# Side-chain replacements in a nanobody against a DUF952 domain-containing protein

The target is a DUF952 domain-containing protein from Gammaproteobacteria: MRGCVLLSFLLSTASLAGTTLYHIVSEQELATLTKDNVYTPLNFAKEGYIHFSKLSLIHYYANELYKGESAKKLFLLKVTFSDDDINLKWIGDNPDYYIGLDLSMVEQKTQFIKDQNNQWILPEQGL

The starting binder is a 120-residue nanobody: QVQLQESGGGLVQAGGSLRLSCAASGSISSNNVMGWYRQAPGKQRELLASITNSGSALYADSVKDRFTISRDNAKNTVYLQINSLKPEDTAVYYCNSVDVGSPKDGNQYWGQGTQVTVSS

The predicted pose of the binder on its target:
Amino acid sequence: MRGCVLLSFLLSTASLAGTTLYHIVSEQELATLTKDNVYTPLNFAKEGYIHFSKLSLIHYYANELYKGESAKKLFLLKVTFSDDDINLKWIGDNPDYYIGLDLSMVEQKTQFIKDQNNQWILPEQGL
Amino acid sequence: QVQLQESGGGLVQAGGSLRLSCAASGSISSNNVMGWYRQAPGKQRELLASITNSGSALYADSVKDRFTISRDNAKNTVYLQINSLKPEDTAVYYCNSVDVGSPKDGNQYWGQGTQVTVSS
């Protein structure tokens, strides 16, 4: 019984704890701003954090941050942060991550597509 | 300074449909993202769909075949058409609006919610 109890506690904490958040990045940014598998955005030195977003705002931010970017490959990075990750901090409903993003934390990388109005959208299967 | 009022909820039989509405009033930003969430008892609030001011819709995978979001900017109203309802769709449905291009703090608004109850 002791092994089953330990497994139950571990499975409960590992499988259910966390908050899923999203970050938008281009292929070029990932390639040029990653060192030893750790990504830091260009303005990290000034701001001290990586902006993450909830899913509902992703179509807006992709087009705001990358408007006029006709030839880029753009990706959505999905990360589930554990509830005890001290580096994730909330200003109101806005989550920011205060260290470099270890790319091994990324559980899914989804490529944006363009619609007929040249707007960035997520593919229907990747929502 | 934005008030959101949901309507259109109620009791419906499995397989049925409802159209939820959310009217925004007050100091409404010319640039916002509106969305629908739901929360069943004992569960976390979950995103169902969002729509930008320009009409770009985004759906959660769990509802993409059954739910449709739309908006009427002249009426400052967002709609959620929910079809093929199942008992597991029983929840309080919340409208959300986020003013984009403003400072993050204090630019998100929620309605009070409307109950949807699906009977078998």

The site centres on a target helix bearing L55, S56, L57, H59 and Y60, which the binder meets with its three CDR loops and part of its framework. CDR3 also reaches target I91, D93, N94 and D96. Numbering is sequential along each chain and follows no antibody scheme. Every structure and binding outcome here comes from computation, with no experimental measurement behind it. Each round modifies the parent, the best design so far.

1. After S to Y at position 50, the modelled interface is plausibly far less stable. In the parent, this CDR2 serine rests against target S56 and hydrogen bonds to its backbone. The variant cannot be placed reliably, perhaps because an aromatic ring does not fit so close to the helix.

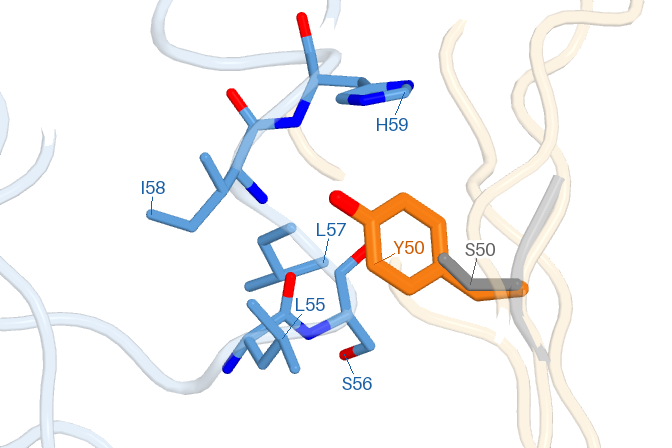
S to Y at position 50, overlaid on the parent's pose near target S56, with the old side chain gray, the new one orange and target residues blue. The close-ups each come from a single predicted structure, whose polar contacts are dashed; some don't hold up in repeat predictions, and the text doesn't count them.

2. L to E at position 58 produces far looser predicted binding than the parent's. The CDR2 leucine lies against target L55 and H59, whereas the glutamate, in a different pose, contacts target Q28 and forms a salt bridge with K72. A charge probably suits the original, largely nonpolar patch poorly.

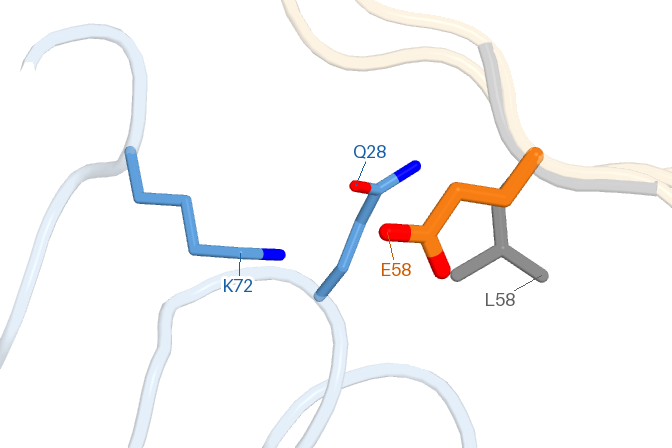
L to E at position 58 near target Q28 and K72, with the parent overlaid on the new pose.

3. Computationally, the binder carrying S to T at position 50, A to V at position 57 and L to M at position 58 binds much less favorably. The original residues meet target S56, H59 and L55, the alanine only glancingly. No dependable pose emerges; added branching may crowd the helix, but no single replacement can be blamed.

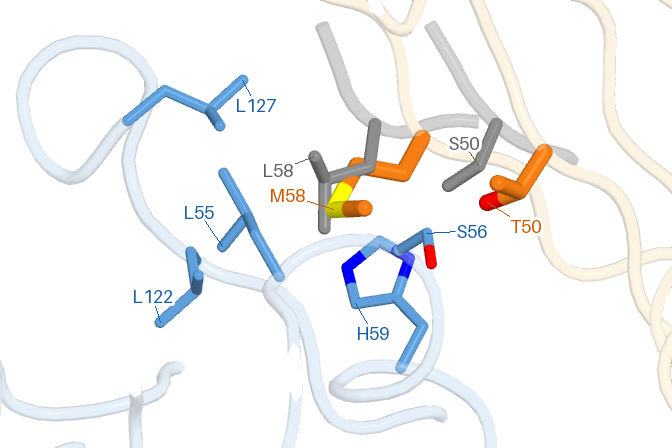
L to M at position 58 and S to T at position 50, near target L55, S56 and H59.

4. L to T at position 58 is a heavy predicted loss for binding. The model settles on no convincing arrangement. Threonine is shorter and more polar than leucine, and presumably cannot cover target L55 and H59 as well.

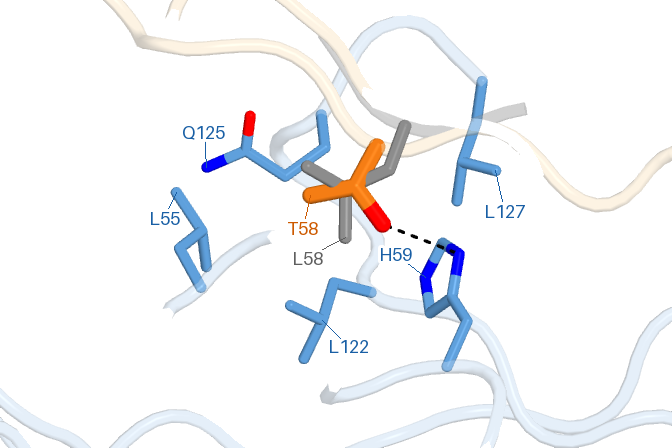
L to T at position 58, near target L55 and H59.

5. K to R at position 104 is predicted to favor binding, and the variant becomes the parent. Like lysine, the CDR3 arginine lies against target N94 and forms a salt bridge with D96, although this position's backbone hydrogen bond to N94 disappears. Its broad, flat guanidinium group may pair better with the carboxylate.

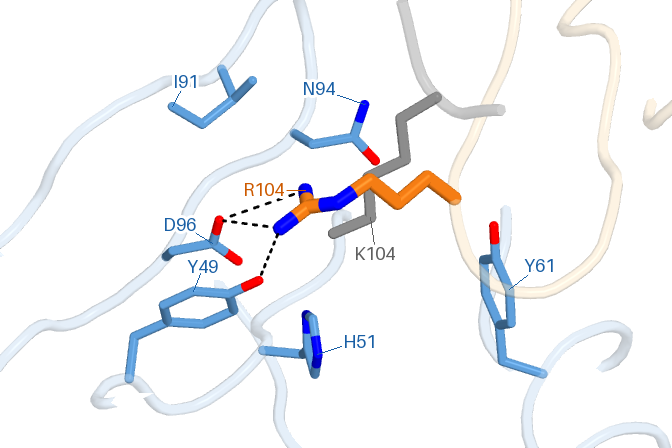
K to R at position 104, near target H51, N94 and D96.

6. N to D at position 32 makes computed binding little different, and is not kept. Neither residue holds a lasting contact with the target, so the new CDR1 charge seems to have little to act on.

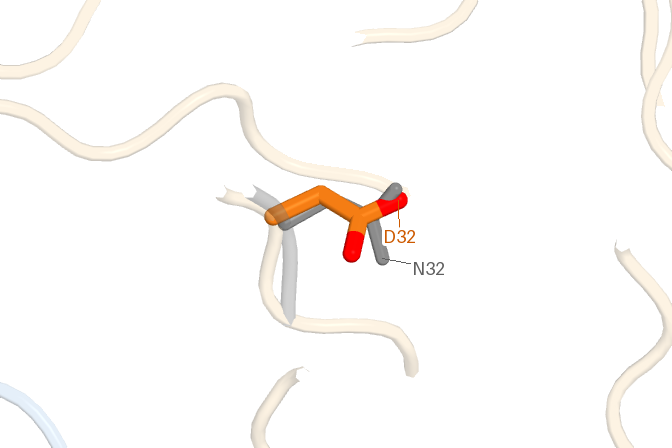
N to D at position 32, with no target residue near enough to draw.

7. After N to D at position 32, P to G at position 103 and D to V at position 105, the modelled interface is plausibly more stable, and all three are carried forward. Binder D32 now rests on target Y60, while G103, like the proline, only grazes target Y61. Position 105 trades its hydrogen bond and packing with Y61 for packing against target D93, keeping a backbone hydrogen bond to N94. Binder V100 gains contact with Y61, while binder N31 and Q108 lose hydrogen bonds to target Y60 and K54, respectively. A more flexible CDR3 may settle better, though this round cannot apportion the credit.

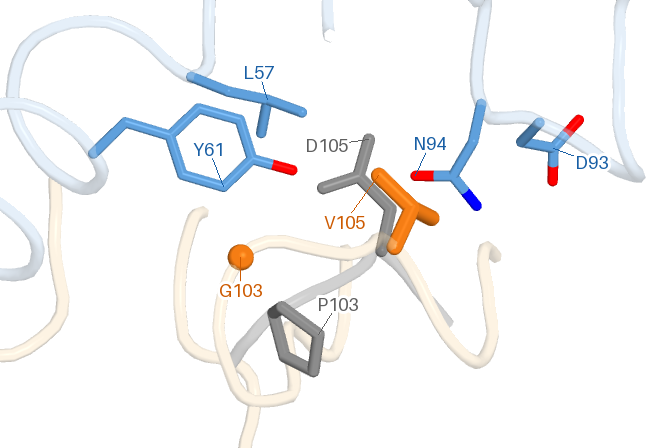
D to V at position 105 and P to G at position 103, near target Y61, D93 and N94.

8. D to L at position 32, S to A at position 56 and L to W at position 58 together produce far looser predicted binding. Position 32 leaves target Y60, and alanine lacks the hydroxyl that bonded to target H59. Tryptophan still covers target L55 and H59, exchanging L127 for L122. Binder Y37 also loses its hydrogen bond to target S56, and new bonds to target Q119 and Y60 apparently fail to compensate.

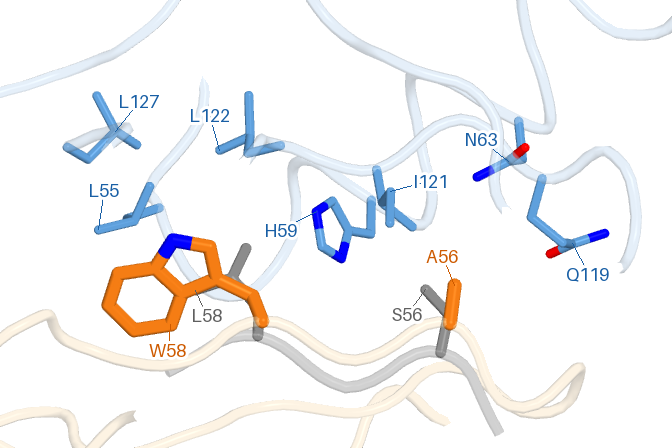
L to W at position 58 and S to A at position 56, near target L55, H59 and L122.

9. Computationally, the binder carrying N to K at position 53, L to G at position 58 and R to Q at position 104 binds much less favorably. No trustworthy pose is found. Binder N53 only brushes target Y60, but glycine removes the side chain covering target L55, H59 and L127. Glutamine cannot reproduce the salt bridge to target D96 made by the arginine, which in this parent also hydrogen bonds to H51. Either loss could matter.

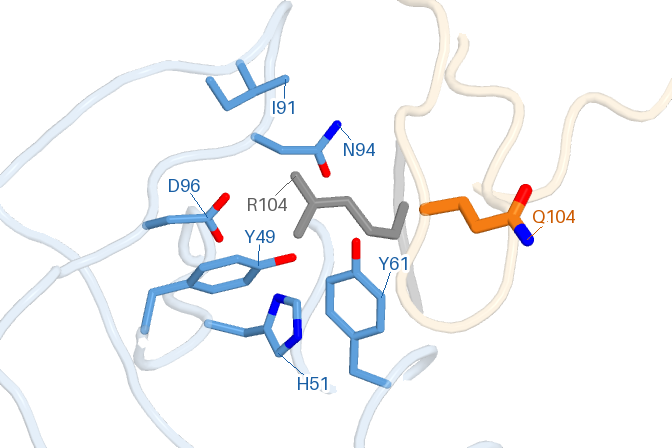
R to Q at position 104, overlaid on the parent's pose near target H51, N94 and D96.

10. V to F at position 105 is a major predicted setback for binding. The valine sits against target D93, its backbone bonded to N94. The variant's placement is uncertain, possibly because the larger ring displaces this stretch of CDR3.

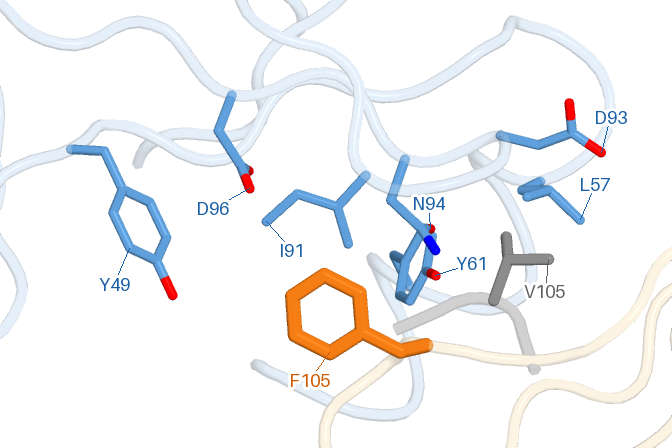
V to F at position 105, near target Y61, D93 and N94.

11. The combination of V to T at position 33, S to T at position 56 and L to K at position 58 is predicted to be highly unfavorable. In the parent, V33 nestles against target L57 and Y60, binder S56 bonds to target H59, and binder L58 covers the patch around target L55. The variant has no reliable pose, and making two hydrophobic contacts polar is a likely contributor.

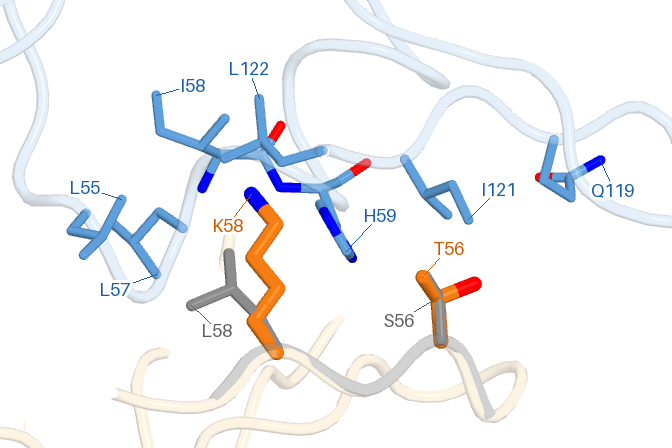
L to K at position 58 and S to T at position 56, overlaid on the parent's pose near target L55 and H59.

12. L to I at position 58 leaves expected binding about the same, so leucine stays. Isoleucine preserves the packing with target L55 and H59 and reaches Q125 in place of L127. A hydrophobic side chain of equal size appears sufficient.

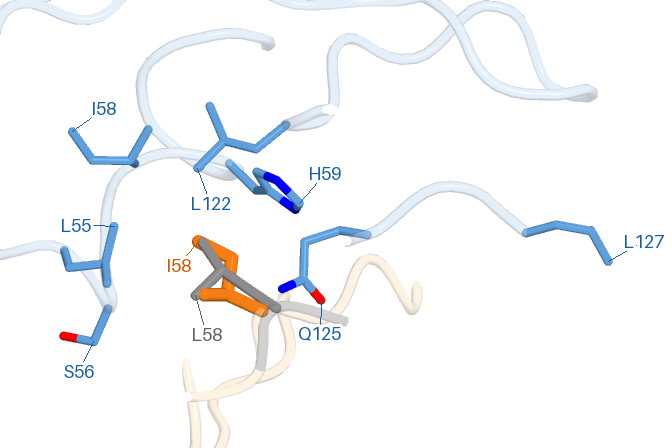
L to I at position 58, near target L55, H59, Q125 and L127.

13. After G to P at position 103, the modelled interface is plausibly less stable. Where glycine scarcely meets the target, the restored proline contacts target H51 and makes a backbone hydrogen bond to Y61. Binder N31 and K64 also gain contacts, yet binder D32 and V100 lose their packing against target Y60 and Y61, respectively. This reversal supports a role for glycine, perhaps through the way it lets other residues sit.

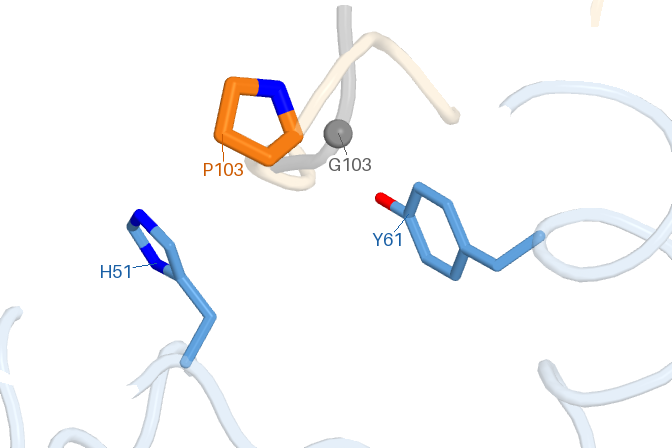
G to P at position 103, near target H51 and Y61.

14. D to E at position 32, Y to S at position 59 and V to N at position 105 produce far looser computed binding. Position 32 loses target Y60, and position 59 remains at the fringe of target L127. Asparagine hydrogen bonds to target N94 and lies against I91 instead of D93. With other contacts gained, these shifts do not readily explain so large a decline.

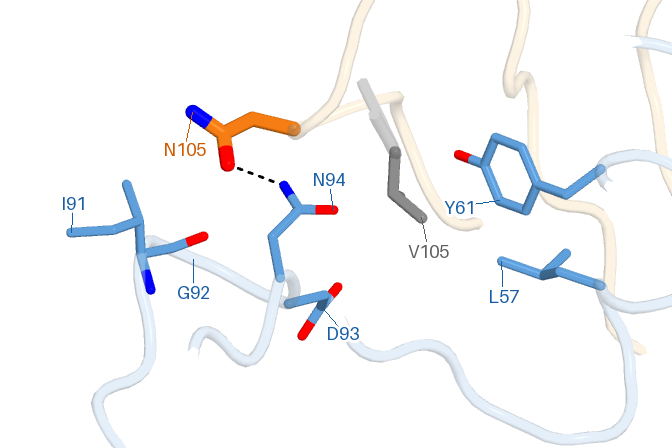
V to N at position 105, near target I91, D93 and N94.

15. Computationally, the binder carrying T to G at position 52, L to I at position 58 and R to L at position 104 compares very unfavorably with the parent. It yields no credible pose. Glycine removes the side chain resting on target H59 and Y60, and leucine offers neither arginine's hydrogen bond to target H51 nor its charge for D96. Because isoleucine alone is tolerated, these two are the likelier causes.

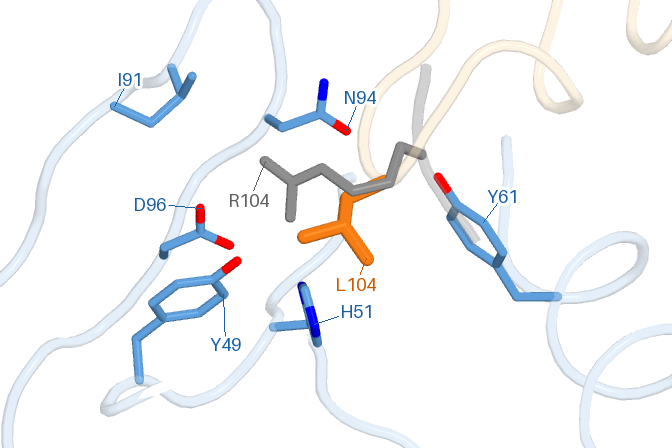
R to L at position 104, overlaid on the parent's pose near target H51, N94 and D96.

16. S to L at position 54, G to T at position 103 and R to F at position 104 amount to a predicted loss for binding. Positions 54 and 103 make only marginal contact before and after. Phenylalanine merely skims target Y61 and N94, giving up arginine's bonds to H51 and D96, although reduced loop flexibility may also contribute.

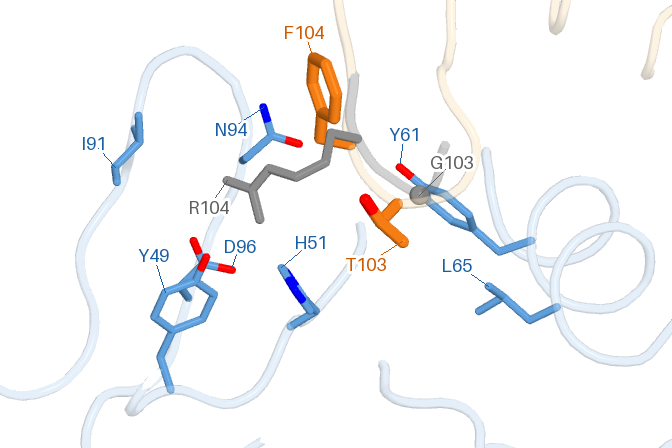
R to F at position 104 and G to T at position 103, near target H51, Y61, N94 and D96.

The best design comes from round 7. It carries D32, G103, R104 and V105, has a confidently modelled interface, and is predicted to bind far better than the starting nanobody.

Its sequence is: QVQLQESGGGLVQAGGSLRLSCAASGSISSNDVMGWYRQAPGKQRELLASITNSGSALYADSVKDRFTISRDNAKNTVYLQINSLKPEDTAVYYCNSVDVGSGRVGNQYWGQGTQVTVSS

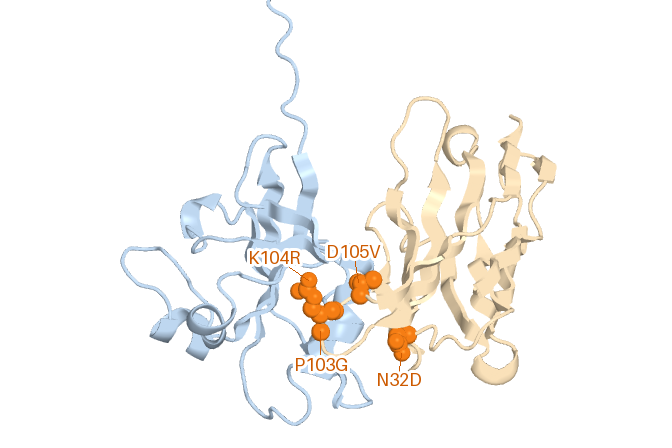
The final complex, with the target pale blue, the binder pale orange and side chains that differ from the start as orange spheres.

Along the target helix, the predictions favor a close, largely hydrophobic fit. Binder position 58 does best with leucine or isoleucine against target L55 and H59, while binder V33, L47, T52, V98 and V100 cover the neighbouring surface. The hydroxyls of binder Y37 and S50 bond to target S56, and that of binder S56 to target H59. Of these positions, only 50 and 58 are tested singly.

In CDR3, the predictions favor arginine at 104, facing target H51, N94 and D96, flanked by flexible glycine at 103 and compact valine at 105. They disfavor aromatic bulk at 50 or 105, polar or charged residues at 58, and proline at 103. Every variant lacking a positive charge at 104 is also predicted to bind worse, although each carries other replacements.